Client: The target is a DUF6894 family protein from Devosia nitrariae: MPHYFFDVENGSAFRDYVGRDLASLQAAKREADEALSAAVKNDLSRDTRRDIAINVRDEASIVVLRVALSYSATPPLPQG

My starting antibody Fv is: VH: EVQLVESGGGLIQPGGSLRLSCAASGFTISRSAMSWVRQAPGKGLEWVSVIYRSGNIYYADSVKGRFTISRDNSKNTLYLQMSSLRAEDTAVYYCARLDSGSPSYWGQGTMVTVSS VL: DIQMTQSPFTLSASVGDRVTITCRASQSSDGELNWYQQKPGKAPKLLIYAAFILQSGVPSRFSGSESGTDFTLTISSLQPEDFATYYCQQISEESTTFGQGTKVEIK

Here is the predicted structure of the unmutated complex.
């Protein structure tokens, strides 16, 4: 069973030293998409703007998938 | 169903030795990062040791040179060999499977008491 | 090793209150920052990993944030089942450090 590592970027970088077994790259993508969704939900509740990415690495330390999302809320243009 | 069951705790005199076991079921222990975490009565959590899937092993400074983590893949079991025990080692010892972004699995712990 | 200073040590709050718990790392690290909930006589339960990502099955009233070496767990509306002790944990390759814990008591 393949083993994948999920590094998180959100301004800071968090390296996954543990990883987990997943049946395929498709399964790893599903997990990365769910993590990205959870991350965006939490980030928006803080009204924080973020570029968030999950980098999926294999056991050879090769990034085999990157899922990312850019969020920004533009301030209203006519400010006092 | 993932289960972790610790055993081997008990009362021991300072300077003594004890081996803890953690029997794993529902997964292959050699494919996981496994850790020991302890908690003294009424105190917080303290990490003790980890063995990664690669076989790389690390220890907290407080136990380095006295404790040895190991696994027996044929028995699907994690071990903690403790020696030169001190009163400060008195704690509930948890076995844990580490997963990134997945449910973290912990045993119910085994109590080690080092009487002074 | 990185030291994690957690505050407050004890917190008393009413149901519905917003609760904030802070962990400060003694230095920067690329290690994951996790938050755990522990009830008396039980093993810890993971709530948040990577500082801000909610573990599956954890209620959305829990959230996490970071600023530099400061990390925060927030419960937006405290529920009766949320009384527990909370721990932060930083995981690096060679070591892991827990904060001292914060006991949240329901008034």
């Amino acid at each position: 069973m393949p083993h994948y590592f999920f590094d998180v970027e959100n301004g800071s970088a968090f390296r996954d030293y543990v990883g987990r077994d997943l049946a395929s790259l498709q399964a790893a993508k599903r997990e990365a998409d769910e993590a990205l969704s959870a991350a965006v939900k939490n980030d928006l509740s803080r009204d924080t703007r973020r570029d968030i990415a999950i980098n999926v690495r294999d056991e050879a330390s090769i990034v085999v998938l990157r899922v990312a999302l850019s969020y920004s809320a533009t301030p209203p243009l006519p400010q006092g | 169903e993932v289960q972790l069951v610790e055993s081997g705790g008990g009362l021991i005199q300072p300077g003594g030795s004890l081996r803890l076991s953690c029997a794993a079921s529902g997964f292959t222990i050699s494919r996981s990062a496994m850790s020991w975490v302890r908690q003294a009565p009424g105190k917080g959590l303290e990490w003790v040791s980890v063995i990664y899937r690669s076989g790389n092993i690390y220890y907290a400074d407080s136990v380095k040179g006295r404790f040895t983590i190991s696994r027996d893949n044929s028995k699907n079991t994690l071990y903690l060999q403790m020696s030169s025990l001190r009163a400060e080692d008195t704690a509930v010892y948890y076995c844990a499977r580490l997963d990134s972004g997945s449910p973290s699995y912990w045993g119910q712990g085994t109590m080690v008491t080092v009487s002074s | 090793d990185i030291q994690m200073t957690q505050s407050p040590f004890t917190l008393s709050a009413s149901v519905g209150d917003r609760v904030t718990i802070t962990c400060r790392a003694s230095q920067s690290s690329d290690g994951e920052l996790n938050w755990y909930q522990q009830k008396p006589g039980k093993a810890p339960k993971l709530l948040i990993y990577a500082a801000f990502i909610l573990q599956s099955g954890v209620p959305s009233r829990f959230s996490g944030s970071e600023s530099g070496t400061d990390f925060t767990l927030t419960i937006s509306s405290l529920q009766p089942e949320d009384f527990a002790t909370y721990y932060c944990q930083q995981i690096s390759e060679e070591s892991t450090t827990f904060g001292q814990g914060t006991k949240v008591e329901i008034k």

Where does it sit?

Consultant: Mainly on the target's loop from Ser12 to Asp21, and on a neighbouring strand and helix carrying Val8, Ala35 and Ala39. Antibody residues take H: or L: for heavy or light chain, numbered sequentially along each; target residues have no prefix. All structures and outcomes here are computed, not measured, and may be mistaken.

Client: The first round puts glutamine in place of L:Asp30, which hydrogen-bonds to Tyr17 and Arg15's backbone, and phenylalanine in place of L:Ile53, which touches Val8 and Ala35. Could that weaken the interaction?

Consultant: Yes, it likely does. Phenylalanine additionally reaches Ala39 and Ile54, but glutamine loses the Tyr17 bond, which may outweigh that gain. The starting design remains the template, our best so far.

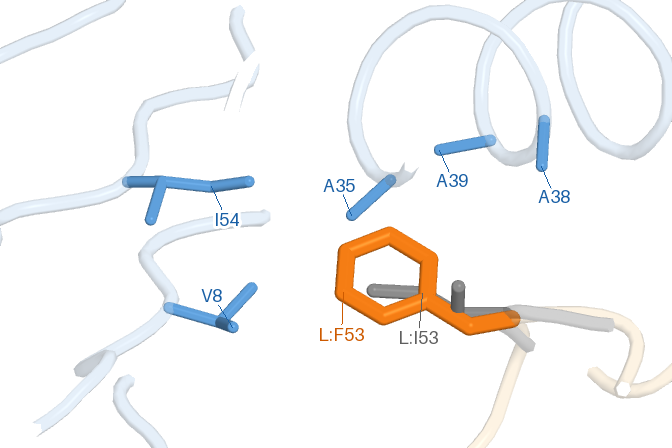
Phenylalanine in place of L:Ile53 near Val8, Ala35 and Ala39, with the old side chain gray, the new orange and the target blue. In every panel, a dashed line is a polar contact in that particular model; the text follows the consensus of the predictions, so the two can differ.

Client: Suppose we build tyrosine in place of both H:Ser102, which hydrogen-bonds to Arg20, and L:Glu93, which rests against Tyr17. Would it beat the template?

Consultant: Probably not; they'd be even. L:Tyr93 still meets Tyr17, while H:Tyr102 finds no steady partner, so the serine's bond seems dispensable.

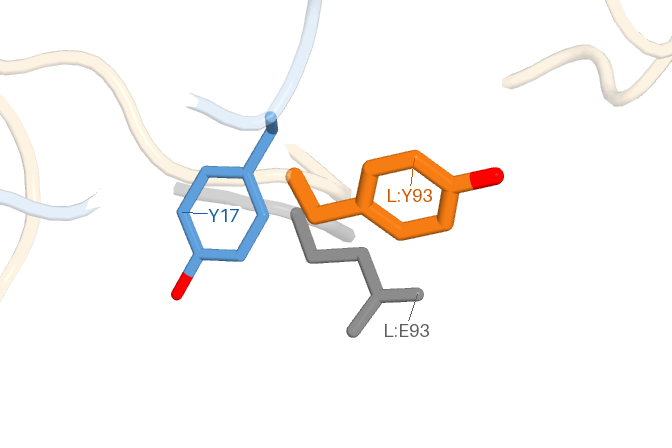
Tyrosine in place of L:Glu93, beside Tyr17.

Client: I'm worried about methionine in place of H:Leu98, against Val18, with leucine in place of L:Glu93. Should I be?

Consultant: No, predicted binding is unchanged. Both keep their partners, and methionine presumably covers Val18 much as leucine does.

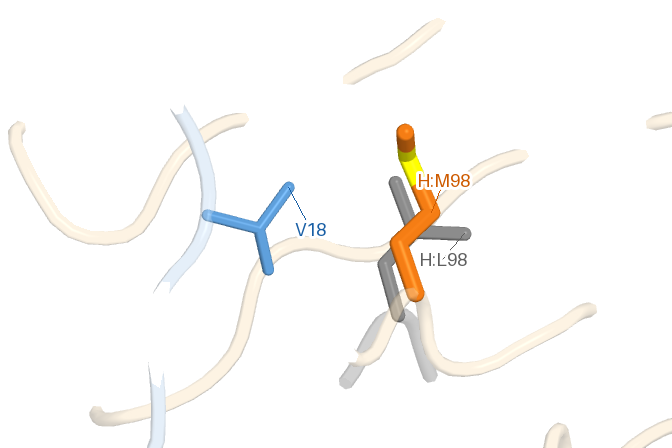
Methionine in place of H:Leu98, beside Val18.

Client: With threonine in place of L:Ser92, which grazes Tyr17, and methionine in place of L:Glu93, is binding tighter?

Consultant: No, it's expected to be essentially the same. Their Tyr17 contacts persist, suggesting position 93 cares little about charge.

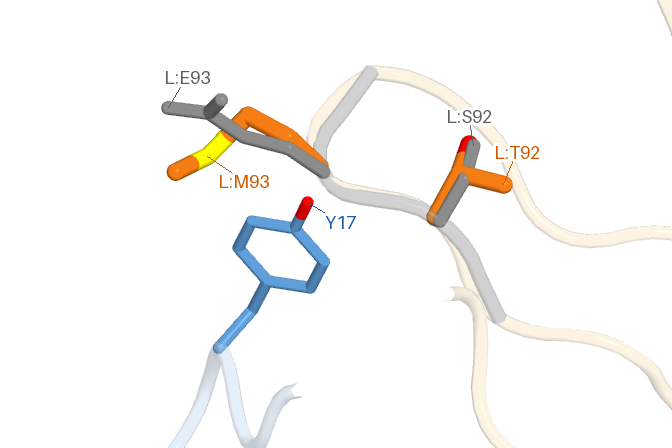
Methionine in place of L:Glu93 and threonine in place of L:Ser92, near Tyr17.

Client: How would you rank aspartate in place of both H:Leu98, on Val18, and H:Ser102, on Arg20?

Consultant: Below the template, as modelled. H:Asp102 forms a salt bridge with Arg20 but sits near negatively charged Glu31, and H:Asp98 presses a charge against nonpolar Val18. Either could cost more than the bridge earns.

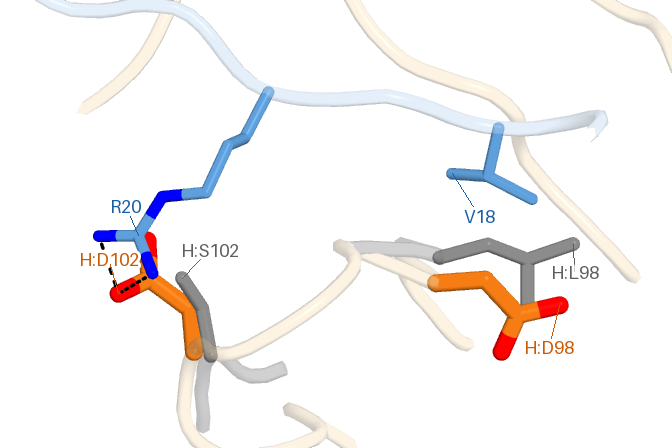
Aspartate in place of H:Leu98 and H:Ser102, with Val18 and Arg20.

Client: H:Arg53 touches His3 and pairs with Glu59; H:Asp99 brushes Val18, Gly19 and Arg20. Is lysine in place of H:Arg53, with glutamine in place of H:Asp99, harmful or helpful?

Consultant: Helpful, by prediction, so this becomes the template. Lysine keeps both contacts, glutamine lies against Arg20, and H:Ser100 gains a bond to Gly19's backbone, though H:Ser102 loses its Arg20 bond. CDR-H3 may fit better, but neither replacement can be credited alone.

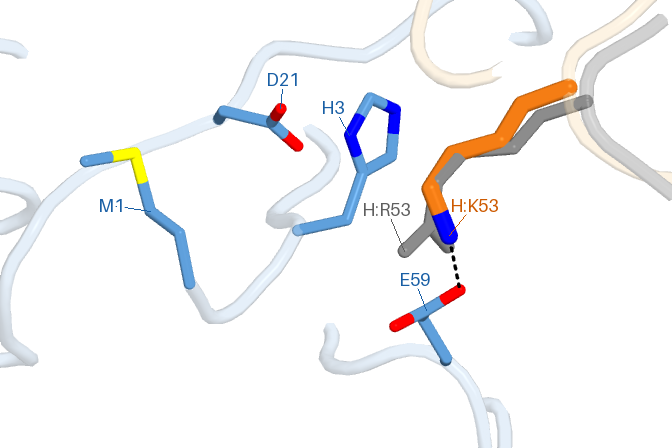
Lysine in place of H:Arg53, with His3, Asp21 and Glu59.

Client: Could glycine in place of L:Asp30, on Arg15 and Tyr17, with leucine in place of L:Tyr49, which skims Ala35, weaken binding?

Consultant: Yes, probably by a lot. Glycine retains only the backbone bond to Arg15, leucine has no steady contact, and H:Ser100 loses its bonds to Asp16 and Gly19. The aspartate side chain may help anchor this loop.

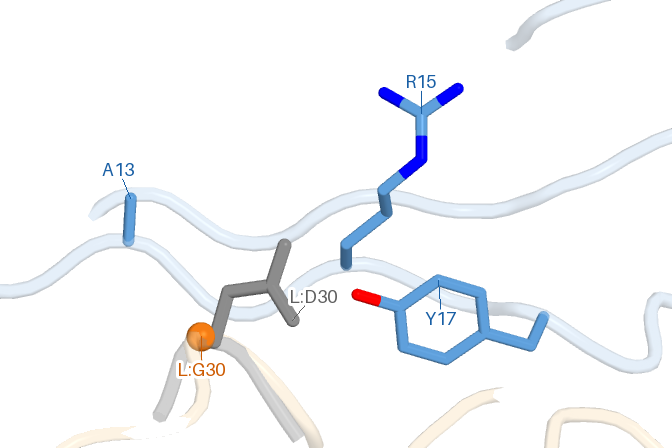
Glycine in place of L:Asp30, near Arg15 and Tyr17.

Client: L:Ile53 now touches Val8, Ala35, Ala38 and Ala39, while L:Leu54 just reaches Ala38. Would asparagine in place of L:Ile53 and tyrosine in place of L:Leu54 beat the template?

Consultant: Probably not; it should fall far short. Tyrosine meets Asn42, but asparagine keeps only Ala39, and L:Phe52 slips off Ala39 and Ile52. A small polar side chain likely suits this nonpolar patch poorly.

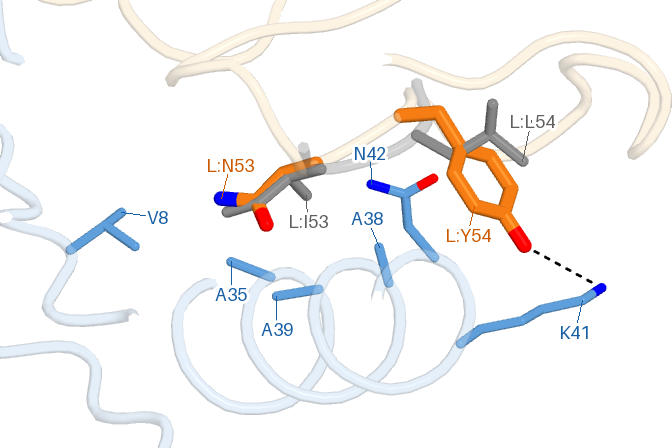
Asparagine in place of L:Ile53 and tyrosine in place of L:Leu54, near Val8, Ala35, Ala39 and Asn42.

Client: Should I worry about phenylalanine in place of L:Glu32, which touches Phe14 near Asp16, and glycine in place of L:Glu93, on Tyr17?

Consultant: No, they should enhance binding, giving a new template. Phenylalanine nestles against Val8, Phe14, Arg15 and Asp16, while glycine hardly reaches Tyr17. Trading charge repulsion near Asp16 for aromatic packing is the plausible reason, though the replacements come together.

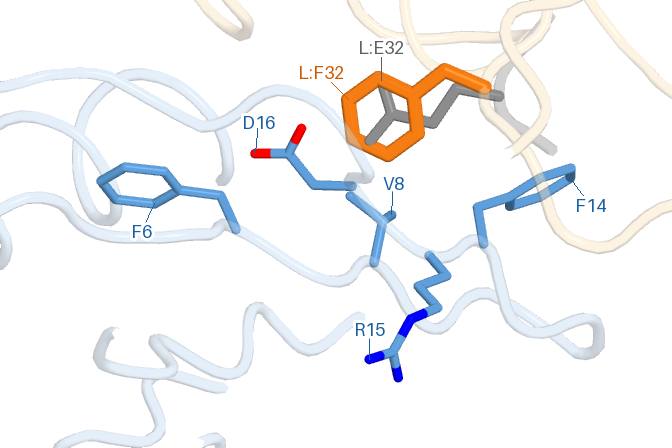
Phenylalanine in place of L:Glu32, among Val8, Phe14, Arg15 and Asp16.

Client: H:Arg31, in CDR-H1, bonds to Met1's backbone and pairs with Asp21. Does asparagine in place of H:Arg31, with glutamate in place of that new L:Phe32, bind more tightly?

Consultant: No; predicted binding is far weaker. Asparagine loses both bonds, and glutamate gives up the ring's packing and again faces Asp16. Both probably hurt.

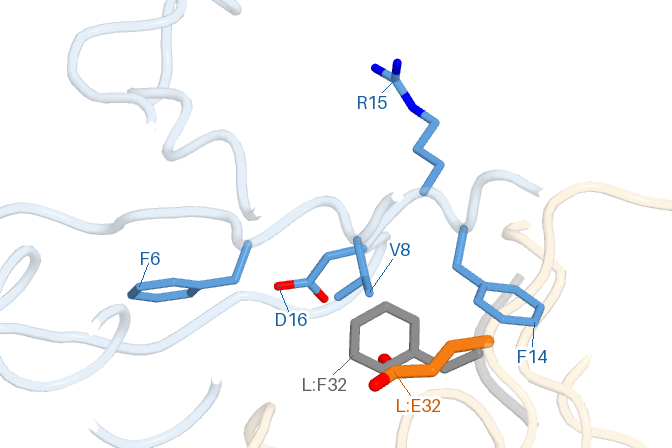
Glutamate in place of L:Phe32, near Val8, Phe14 and Asp16.

Client: Where would you rank leucine in place of H:Tyr52, which starts out against Tyr17, with glutamate again in place of L:Phe32?

Consultant: Far below the template, computationally. No reliable bound arrangement emerges, so contacts can't explain it. Glutamate is a recurring suspect, but leucine may contribute.

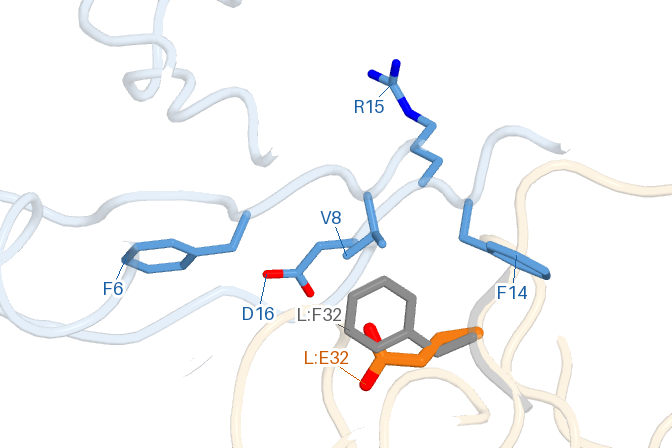
Glutamate in place of L:Phe32, overlaid on the earlier pose near Phe14 and Asp16.

Client: Take glycine in place of L:Asp30, on Arg15 and Tyr17, and threonine in place of L:Gly31, which brushes those and Phe14. Harmful or helpful?

Consultant: Very harmful, the prediction says, and the placement is uncertain. All the variants lacking L:Asp30 fare worse, though each carries another replacement; here threonine might also crowd CDR-L1.

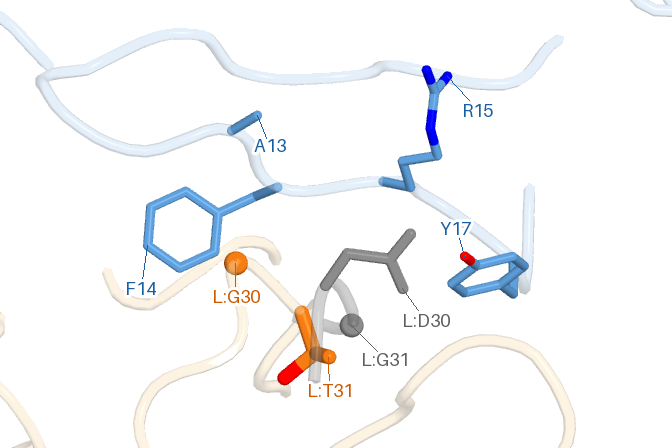
Glycine in place of L:Asp30 and threonine in place of L:Gly31, near Phe14, Arg15 and Tyr17.

Client: L:Phe52 lies against Val8, Asn10, Phe14 and Ala39, its backbone bonded to Asn42. Could glutamine in place of L:Phe52, with asparagine in place of L:Ser92 at Tyr17's edge, weaken binding?

Consultant: Unlikely; it should stay similar, and the template stands. Glutamine keeps the Asn42 bond and hydrogen-bonds to Asn10's side chain and backbone, perhaps offsetting the lost packing. L:Asn92 remains peripheral.

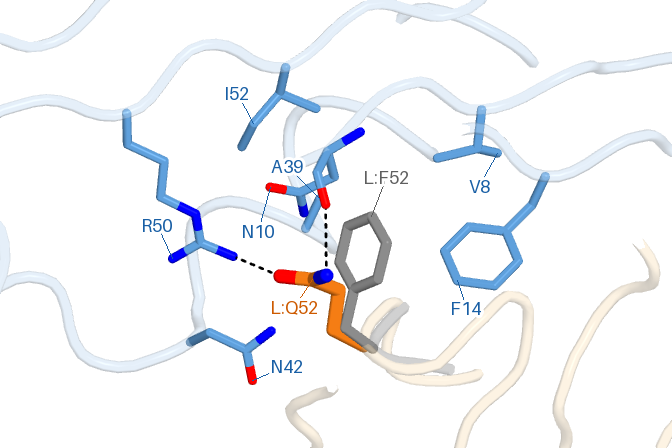
Glutamine in place of L:Phe52, near Val8, Asn10 and Asn42.

Client: Would isoleucine in place of H:Ser102, now scarcely touching Arg20, with leucine in place of L:Phe52, beat the template?

Consultant: Probably not; it's predicted to fall far short, with no dependable pose. Leucine offers neither the ring's breadth nor glutamine's hydrogen bonds, but isoleucine could also be responsible.

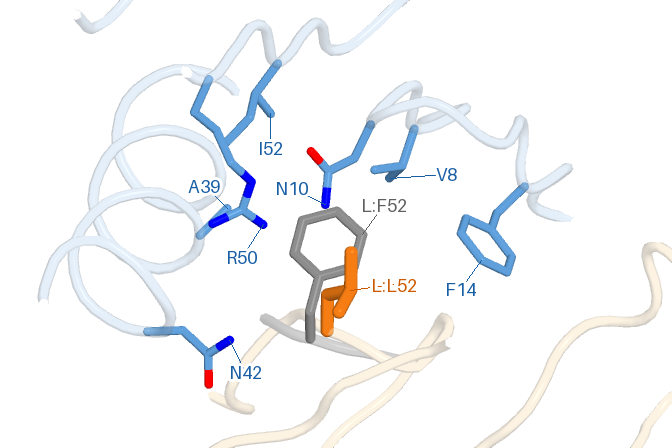
Leucine in place of L:Phe52, overlaid on the earlier pose near Val8, Asn10 and Phe14.

Client: I'm uneasy about asparagine in place of H:Arg31, Asp21's partner, with lysine in place of L:Phe52. Should I be?

Consultant: Yes, binding is predicted to worsen sharply, again without a trustworthy pose. Asparagine cannot form the salt bridge, and lysine might put a charge against nonpolar residues; both explanations are conjecture.

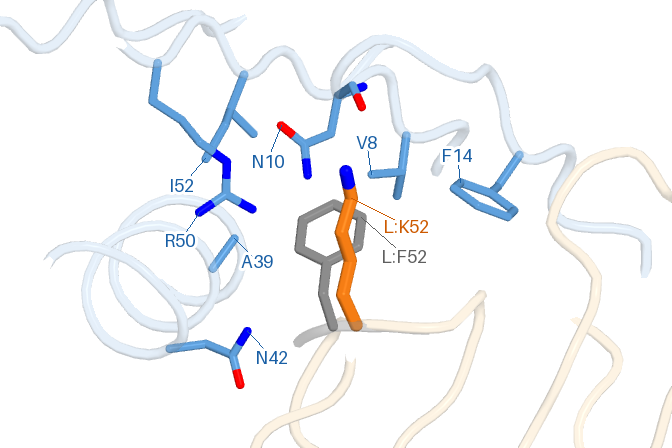
Lysine in place of L:Phe52, overlaid on the earlier pose near Val8, Phe14 and Ala39.

Client: With arginine in place of H:Lys53, on His3 and Glu59, and leucine in place of H:Gly101, whose backbone bonds to Arg20, is binding tighter?

Consultant: Yes, it's modelled as tighter, and both replacements carry forward. Arginine pairs with Asp21 as well as Glu59. Leucine keeps the backbone bond and reaches Phe6, Glu31 and Ala35, probably filling space glycine leaves empty. Either may contribute.

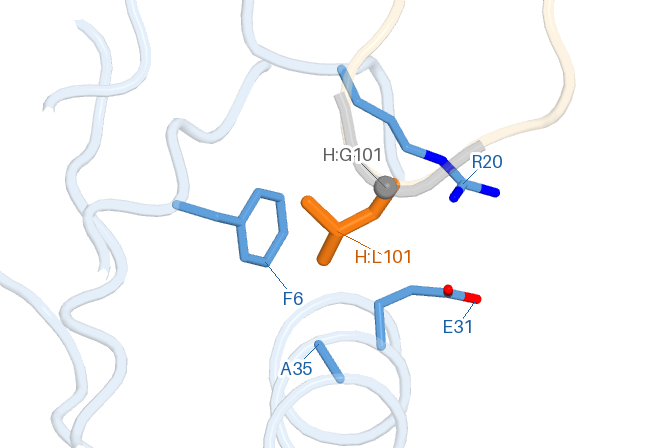
Leucine in place of H:Gly101, among Phe6, Arg20, Glu31 and Ala35.

Client: Which design is best overall?

Consultant: That one, predicted to bind far better than the start, with a confidently modelled interface. It carries H:Gln99, H:Leu101, L:Phe32 and L:Gly93, with the original H:Arg53 restored: VH: EVQLVESGGGLIQPGGSLRLSCAASGFTISRSAMSWVRQAPGKGLEWVSVIYRSGNIYYADSVKGRFTISRDNSKNTLYLQMSSLRAEDTAVYYCARLQSLSPSYWGQGTMVTVSS VL: DIQMTQSPFTLSASVGDRVTITCRASQSSDGFLNWYQQKPGKAPKLLIYAAFILQSGVPSRFSGSESGTDFTLTISSLQPEDFATYYCQQISGESTTFGQGTKVEIK

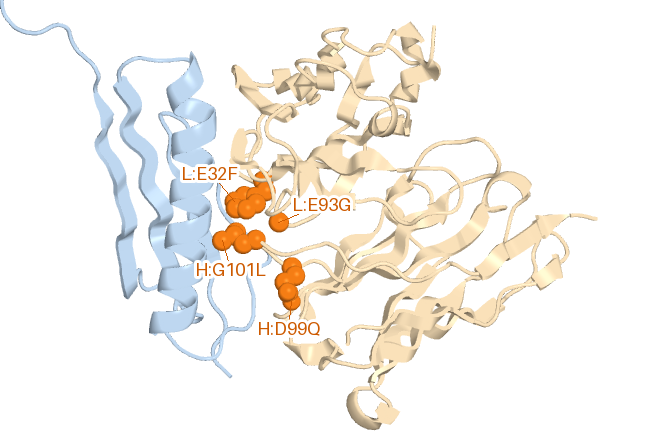
The final complex, with the target pale blue, the antibody pale orange and side chains differing from the start as orange spheres.

Client: So what does this target want?

Consultant: The predictions favor nonpolar cover for its nonpolar surface: an aromatic ring at L:32 against Val8 and Phe14, isoleucine at L:53, leucine at H:101 toward Phe6 and Ala35, and leucine or methionine at H:98 on Val18. L:52 can use phenylalanine for packing or glutamine for hydrogen bonds.

Around that, they favor positive side chains at H:31 and H:53 facing Asp21 and Glu59, glutamine at H:99 along Arg20, and L:Asp30 and H:Ser100 hydrogen-bonding to the target's loop. L:92 and L:93 appear permissive.

They argue against acidic side chains beside Asp16, Val18 or Glu31, removing L:Asp30 or H:Arg31, asparagine at L:53, and leucine or lysine at L:52. Because replacements come in pairs, each single-position preference remains an inference.